The target is an ArnR1-like winged helix-turn-helix domain-containing protein from Thermoprotei.

Target sequence: MDKRSNSISIDLNVIFRILDVISDQQPHIVNEITAKAGLSKATAVKYIPLLELLGLVEIRGRKPKRVLITEKGLRIYTEMLKLYGLLGIQVP

Starting nanobody, numbered sequentially rather than by an antibody scheme: QVQLVESGGGLVQAGGSLRLSCAASGSRHRFYEMGWYRQAPGKQRELVAAIDIFGNEKYADSVKGRFTLSRDNAKNTVYLQMNSLKPEDTAVYYCNVETPGSYWGQGTQVTVSS

In silico complex, binder last:
């Protein structure tokens, strides 16, 4: 019974767009990431905690929370760039 | 469209110095590696120096201690300072950048006379 109803639907393009914004390795606030990545606020609120859980970002401080890409996050980002380059398509 | 503007090559006497510059533009995403390769007549193109998005630098053994790579991230520009030049450094030097895809400059000639 734990089939698709228990799985998390993950859009890798959303992950890529968030990582792309923070790939400068500087702290970013959530509203800035949302705007630059072209995401709804609902999408960003869903994905940023997921990225922290996966170890791709680190969240520092409060009011505002600042999001920083981790080394793992940067490696995932570069692998996604390489994949898009191999496919020969415009990255999202 | 990614565009690369290279400069700084030329003719120099052995023991001299040159500084190469490569400014990259036109990518919508980060350049996750930038650097220089060279190709001497009759030889394969070889890595000279590169820097990745993590800040890790790599150099060919033949240039370590003599060449220094640096990067200005705000300008997406990479520089190669070449000191203590030797005739065997004579080659065409190509800027290379990695973003979605691999892009190459047109090359700049470096000639080191004895």
């Amino acid at each position: 019974m734990d089939k698709r109803s228990n799985s998390i639907s993950i859009d890798l393009n959303v992950i890529f767009r968030i990582l792309d914004v923070i790939s400068d390795q500087q702290p970013h606030i959530v509203n800035e990431i949302t705007a630059k990545a072209g995401l709804s606020k609902a999408t960003a609120v869903k994905y940023i905690p997921l990225l922290e859980l996966l170890g791709l970002v680190e969240i520092r401080g409060r009011k505002p929370k600042r999001v920083l890409i981790t080394e793992k996050g940067l490696r995932i980002y570069t692998e996604m760039l390489k994949l898009y380059g191999l496919l020969g398509i415009q990255v999202p | 469209q990614v565009q690369l503007v290279e400069s700084g090559g030329g003719l120099v006497q052995a023991g001299g110095s040159l500084r190469l510059s490569c400014a990259a533009s036109g990518s919508r995403h980060r350049f996750y590696e930038m650097g220089w390769y060279r190709q001497a007549p009759g030889k394969q193109r070889e890595l000279v120096a590169a820097i990745d998005i993590f800040g890790n630098e790599k150099y060919a053994d033949s240039v370590k201690g003599r060449f220094t790579l640096s990067r200005d991230n705000a300008k997406n520009t990479v520089y190669l300072q070449m000191n203590s030049l030797k005739p065997e450094d004579t080659a065409v030097y190509y800027c290379n950048v990695e973003t979605p895809g691999s892009y190459w400059g047109q090359g700049t000639q470096v000639t080191v006379s004895s």

All structures and effects described here come from a model's predictions, not from measurements.

## Mutant 1

What does Arg28→Gln/Arg30→Asp/Tyr32→Trp do to the starting binder, our first baseline? Arg28 grazes the target's Asp20 and Gln90, Arg30 lies against Ser23, Asp24 and Tyr77, and Tyr32 rests on Thr78, Leu81 and Lys82.

Computed binding goes down, and the model cannot place the binder reliably. Removing two positive charges and adding a negative one near the target's aspartates may be unfavorable.

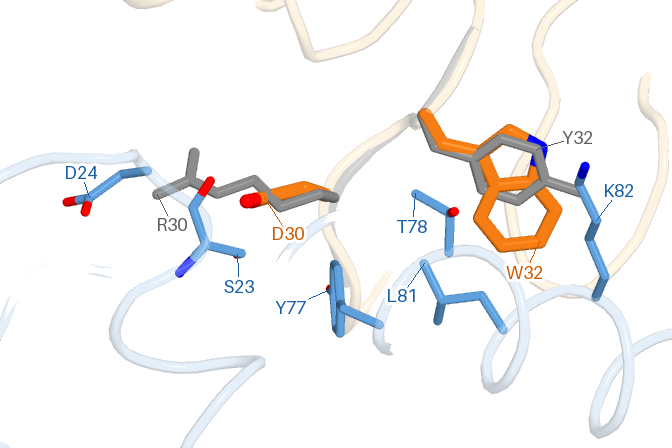
Tyr32→Trp and Arg30→Asp, overlaid on the earlier pose near target Asp24 and Leu81, with old side chains gray, new ones orange and target residues blue. Each close-up shows one of several predicted models, with close polar atoms joined by dashes; the description keeps to bonds found in a majority of the models.

## Mutant 2

How does Arg28→Gln/Arg30→Asn/Ile53→His fare? Besides the same two arginines, it replaces Ile53, which sits against the target's Leu74 and Thr78.

It is predicted to bind worse, with no dependable pose. Lost charge or a polar ring beside target Leu74 could be responsible.

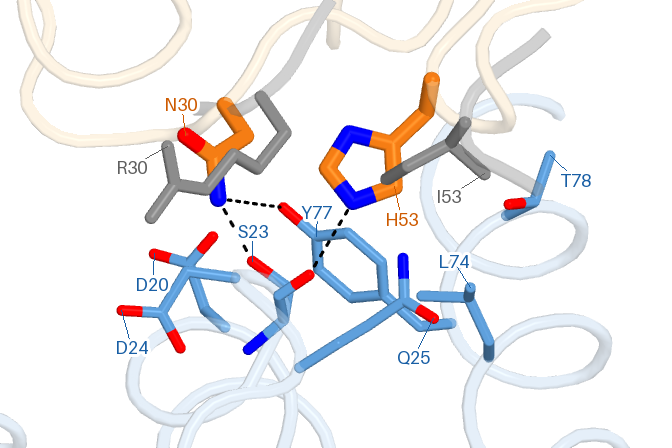
Arg30→Asn and Ile53→His near target Ser23, Asp24 and Leu74.

## Mutant 3

What happens with Phe54→Ser? The binder's phenyl ring lies across the target's Glu71, Leu74 and Arg75.

Computed binding hardly moves, so the baseline stays. Serine hydrogen-bonds to target Glu71, which may offset the lost packing.

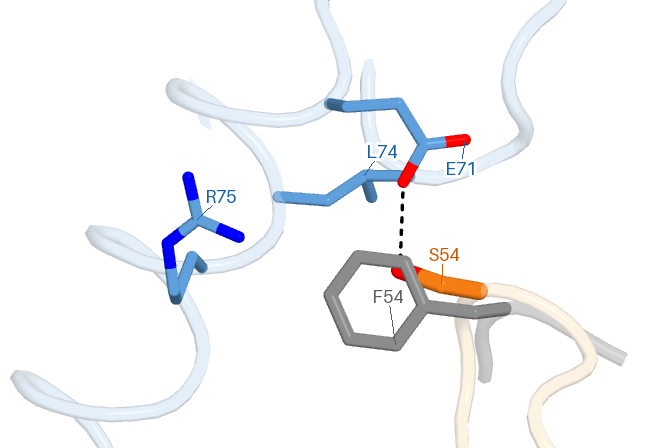
Phe54→Ser beside target Glu71, Leu74 and Arg75.

## Mutant 4

What about His29→Leu/Tyr32→Trp/Phe54→Trp? His29 hydrogen-bonds to the target's Asp20 and contacts Phe16, Leu81 and Val91, while the two aromatics rest on the helix spanning Glu71 to Lys82.

The modelled interaction gets weaker, and the pose becomes uncertain. The tryptophans may be too bulky, and leucine's side chain cannot hydrogen-bond.

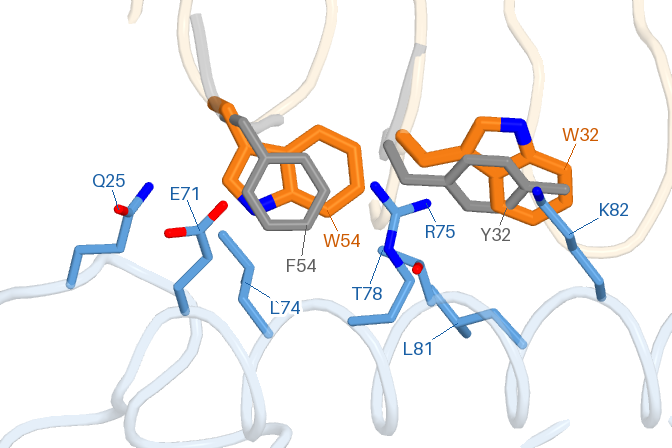
Phe54→Trp and Tyr32→Trp along target Leu74, Thr78 and Leu81.

## Mutant 5

Where does Arg28→Tyr/Ile53→Ser/Phe54→Tyr lead? Arg28 only brushes the target, whereas Ile53 and Phe54 both contact its Leu74.

The edits are predicted to diminish binding, and no reliable pose emerges. Serine offers target Leu74 less nonpolar surface, though any of the three edits could matter.

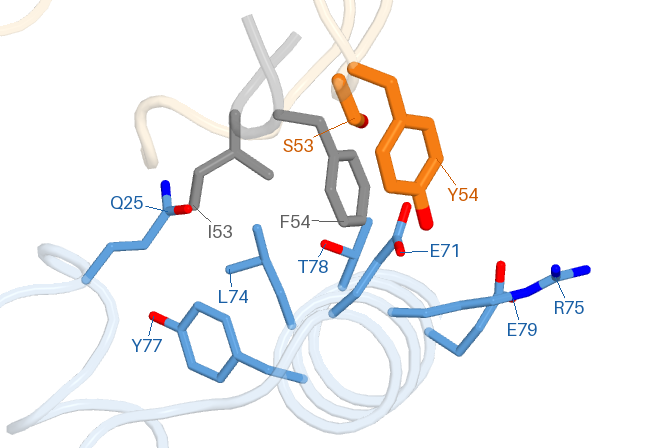
Phe54→Tyr and Ile53→Ser around target Leu74, Arg75 and Thr78.

## Mutant 6

What follows from Ile53→Arg/Phe54→Tyr/Pro100→Asn? The first two residues share target Leu74, and Pro100, in the binder's CDR3 loop, meets target Leu81 and Val91.

Predicted binding is about the same, and the baseline is kept, but the binder docks differently. Arg53 forms a salt bridge with target Asp20 and hydrogen-bonds to Tyr77 and the Pro92 backbone. Tyr54 settles on target Leu81, Gly85 and Val91, while Asn100 makes no lasting contact. These new interactions apparently just replace the old ones.

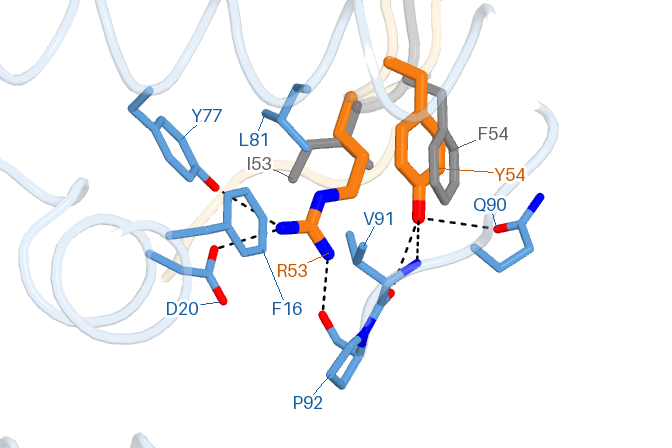
Phe54→Tyr and Ile53→Arg near target Asp20, Leu81 and Val91, with the old binder overlaid on the new pose.

## Mutant 7

What does Ile53→Leu do alone? It moves the branch point of the side chain touching target Leu74 and Thr78.

Computed binding is roughly level, and the baseline stands. The pose is uncertain, so we cannot say whether leucine keeps those contacts.

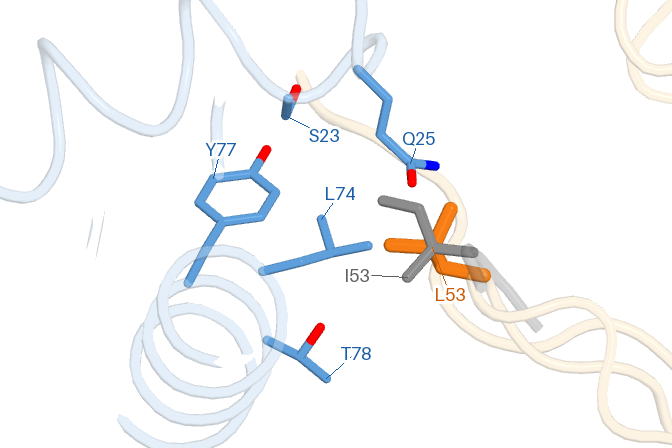
Ile53→Leu near target Leu74, Tyr77 and Thr78.

## Mutant 8

How does the binder respond to Glu57→Pro/Thr99→Tyr/Pro100→Ala? Glu57 and Thr99 have no stable contact, while Pro100 leans on the target's Leu81 and Val91.

The edits are predicted to boost binding, and this becomes the baseline. Tyr99 now covers target Leu81 and Val91, Ala100 skims the same area, and Pro57 stays clear. The binder's Ile53 gains target Tyr77, while its His29 loses Leu81. An aromatic ring plausibly suits this hydrophobic patch, but the three edits are not separated here.

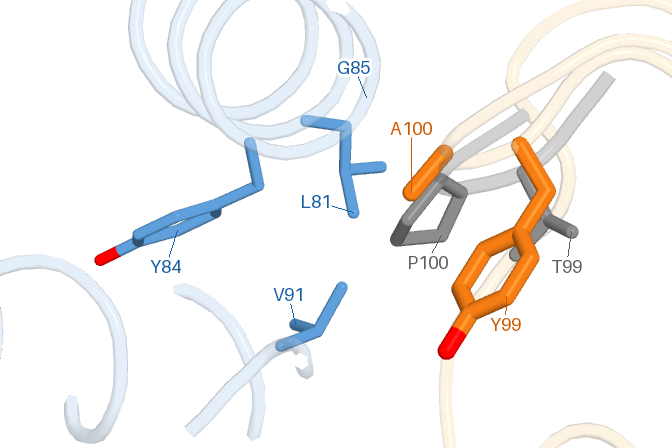
Pro100→Ala and Thr99→Tyr by target Leu81, Tyr84, Gly85 and Val91.

## Mutant 9

What comes of His29→Gly/Arg30→Lys/Lys58→Glu? His29 touches target Phe16 and Val91 and hydrogen-bonds to Asp20 and the Pro92 backbone. Arg30 engages target Ser23, Asp24 and Tyr77, and Lys58 has no steady partner.

Computed binding goes up sharply, making this the new baseline. Gly29 hydrogen-bonds to target Asp20 through its backbone, Lys30 does likewise with Ser23 and Tyr77, and Glu58 makes no contact. Target Asp20 also gains a salt bridge from Arg28 and a hydrogen bond from Tyr99. Removing the histidine may give these neighbors room, although no mutant tests that edit alone.

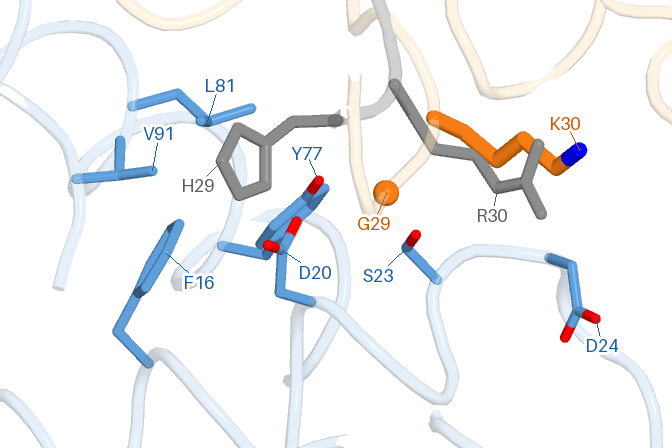
Arg30→Lys and His29→Gly near target Asp20, Ser23 and Tyr77.

## Mutant 10

What is the effect of Gly29→Ser/Ile53→Ala/Gly101→Ala? Gly29 bonds to target Asp20, and Gly101 grazes Gly85. Ile53 contacts target Leu74 and Tyr77, its backbone bonding to Gln25.

By the model, this mutant is far less likely to bind, and its placement is unresolved. Side chains may crowd the glycine sites, while alanine at 53 offers less packing.

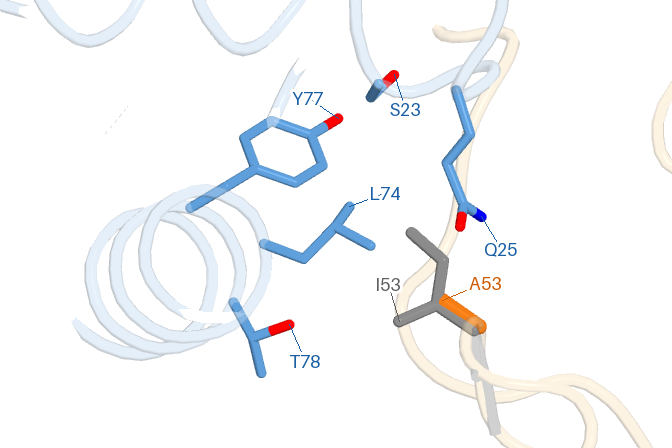
Ile53→Ala near target Leu74 and Tyr77, overlaid on the earlier pose.

## Mutant 11

What does Tyr32→Phe change? It removes the hydroxyl from the ring resting on target Thr78, Leu81 and Lys82.

The modelled interaction is about as strong, and the baseline keeps tyrosine. Phenylalanine touches the same residues, suggesting that the hydroxyl contributes little.

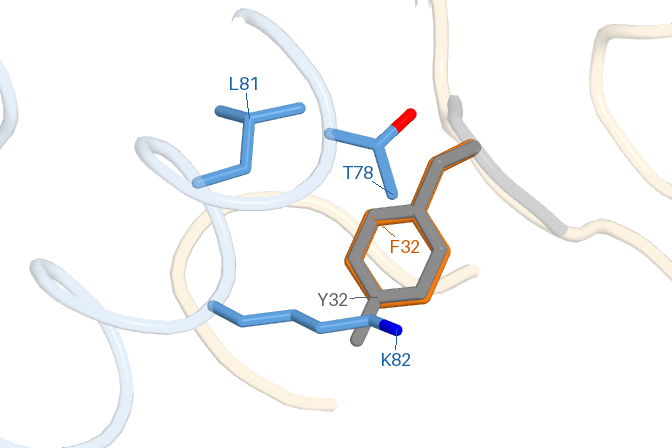
Tyr32→Phe against target Thr78, Leu81 and Lys82.

## Mutant 12

How does Ile53→Leu/Phe54→Val/Tyr99→Thr compare? Ile53 and Phe54 flank target Leu74, while Tyr99 covers Leu81 and Val91 and bonds to Asp20.

Computed binding goes down. Leu53 keeps target Tyr77 but loses Leu74, and Val54 and Thr99 make only glancing contacts. Gly29 loses its bond to target Asp20, though Lys30 gains a salt bridge there. Since earlier single edits at 53 and 54 were neutral, losing Tyr99 is the likeliest cause.

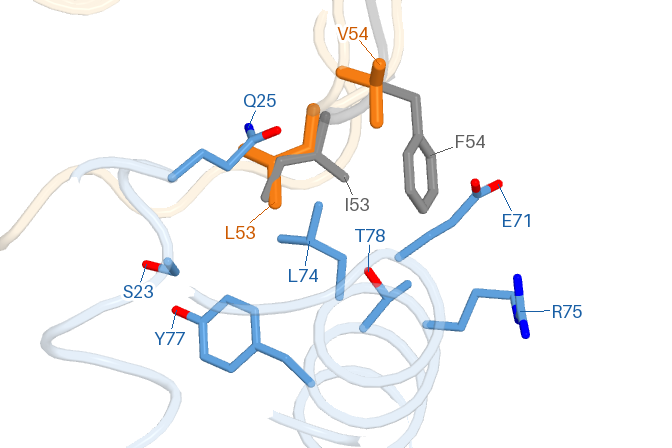
Ile53→Leu and Phe54→Val near target Gln25, Leu74 and Tyr77.

## Mutant 13

What happens with Tyr99→Leu alone? The tyrosine links the target's acidic Asp20 with its hydrophobic Leu81 and Val91.

This mutant is predicted to bind much worse, and the model finds no settled pose. Leucine is hydrophobic but lacks the ring and hydroxyl, so nonpolar character alone seems insufficient.

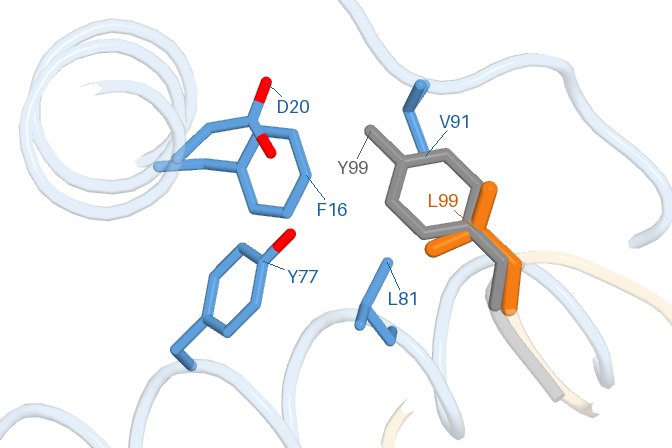
Tyr99→Leu among target Asp20, Leu81 and Val91.

## Mutant 14

What about Arg28→Phe/Tyr32→Pro/Ala100→Gly? Arg28 pairs with target Asp20 and bonds to the Pro92 backbone, Tyr32 lies on Thr78, Leu81 and Lys82, and Ala100 touches Tyr84.

The modelled interaction gets far weaker, leaving the pose in doubt. Phenylalanine cannot form the salt bridge, and proline may distort the CDR1 loop, so several causes are possible.

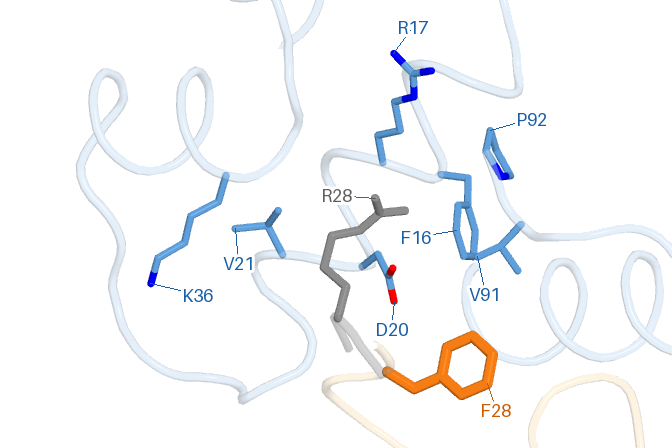
Arg28→Phe near target Asp20, Val21 and Pro92, overlaid on the earlier pose.

## Mutant 15

Where does Gly29→Tyr/Tyr32→Asp/Phe54→Leu take the design? Gly29's backbone meets target Asp20, and the two rings lie along the helix bearing Leu74 and Leu81.

Computed binding drops steeply, with no trustworthy pose. Tyrosine may not fit at 29, and aspartate at 32 would put a charge beside target Leu81.

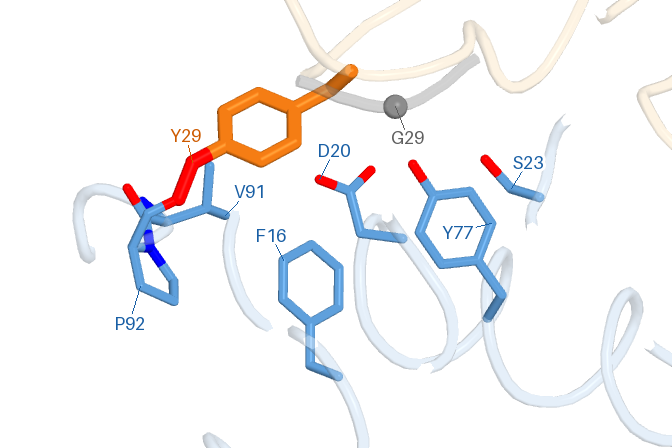
Gly29→Tyr near target Phe16, Asp20 and Val91.

## Mutant 16

What results from Lys30→Met/Tyr32→Phe/Gly101→Asn? Lys30 lies against target Ser23 and Asp24, with backbone bonds to Ser23 and Tyr77. Tyr32 covers target Thr78, Leu81 and Lys82, and Gly101 brushes Gly85.

Predicted binding holds steady, so the baseline does too. Met30 and Phe32 reproduce the old contacts, and Asn101 has no regular partner. Position 30 seems to work largely through its backbone, without needing a positive charge.

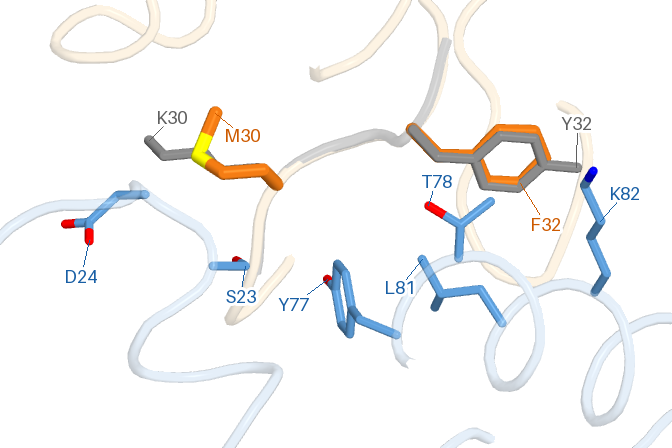
Lys30→Met and Tyr32→Phe near target Ser23, Tyr77 and Leu81.

## Mutant 17

How does Tyr99→His fare? It puts a smaller ring where tyrosine contacts target Leu81 and Val91 and bonds to Asp20.

The edit is predicted to diminish binding greatly. Histidine keeps the hydrophobic contacts but not the hydrogen bond. Arg28 also loses its packing on target Asp20, and Gly29 and Lys30 lose backbone bonds to Asp20 and Ser23, respectively. Tyrosine's longer reach may help hold CDR1 in place.

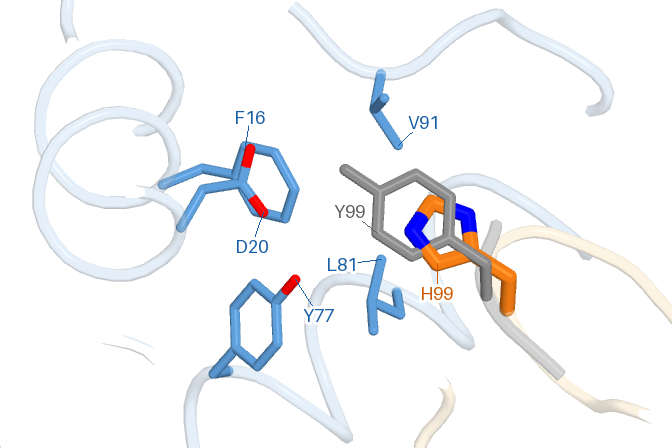
Tyr99→His among target Asp20, Leu81 and Val91.

## Mutant 18

What does Gly55→Asp do? This CDR2 glycine has no consistent contact with the target.

The modelled interaction gets stronger, and the mutant becomes the baseline. Asp55 makes no contact either. Arg28 gains target Val21, Lys30 trades packing on Asp24 for a hydrogen bond to Gln25, and Ile53 loses its bond to Gln25. These shifts do not clearly explain the gain, which may be indirect.

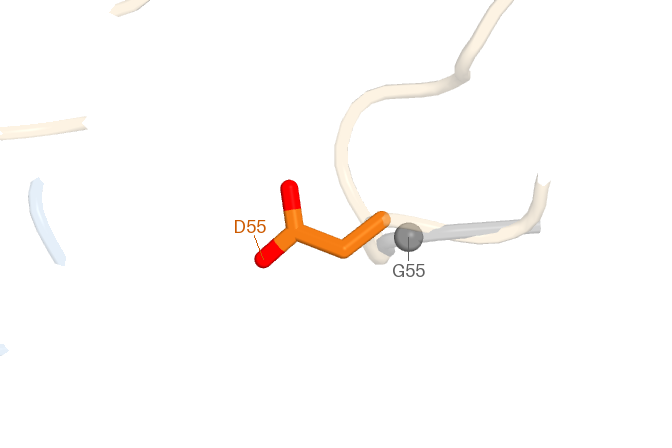
Gly55→Asp, with no target residue near enough to draw.

## Mutant 19

What follows from Tyr32→His/Ile53→Val/Tyr99→Pro? Tyr32 rests on target Thr78, Leu81 and Lys82, Ile53 on Leu74 and Tyr77, and Tyr99 spans Asp20, Leu81 and Val91.

The model rates it much less likely to bind and cannot fix its position. Losing Tyr99 could be enough, given the single edits there, though the other two may contribute.

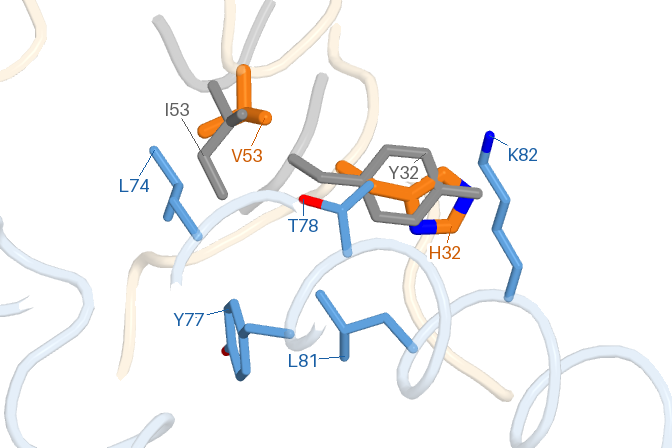
Ile53→Val and Tyr32→His near target Leu74, Tyr77 and Leu81.

## What the target wants

The best design is mutant 18, carrying His29→Gly/Arg30→Lys/Gly55→Asp/Glu57→Pro/Lys58→Glu/Thr99→Tyr/Pro100→Ala. It is predicted to bind far better than the start, with a confidently modelled interface.

Final sequence: QVQLVESGGGLVQAGGSLRLSCAASGSRGKFYEMGWYRQAPGKQRELVAAIDIFDNPEYADSVKGRFTLSRDNAKNTVYLQMNSLKPEDTAVYYCNVEYAGSYWGQGTQVTVSS

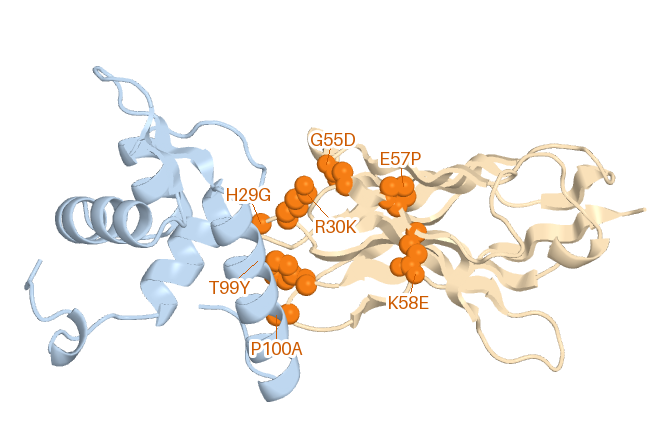
The final complex, with the target pale blue, the binder pale orange and side chains that differ from the start as orange spheres.

The predictions favor a binder that surrounds the target's Asp20 while covering its Leu81 and Val91. Tyrosine at binder position 99 does both and has the clearest support, since leucine and histidine each sharply lower computed binding. Arginine at 28 supplies the salt bridge to Asp20, and glycine at 29 adds a backbone hydrogen bond.

Along the target's helix, the model favors tyrosine or phenylalanine at binder position 32, an aliphatic residue such as isoleucine at 53 against Leu74 and Tyr77, and alanine at 100 against Tyr84. Position 30 accepts lysine or methionine, with its backbone bonding to target Ser23 and Tyr77. Position 54 accepted serine as well as phenylalanine in the starting design, and aspartate at 55 helps computed binding without a direct contact.

Above all, the predictions argue against replacing Tyr99. They also caution against removing Arg28, enlarging Gly29, shrinking Ile53, or putting tryptophan, proline or a small polar residue at 32, though those edits were only tried in combination.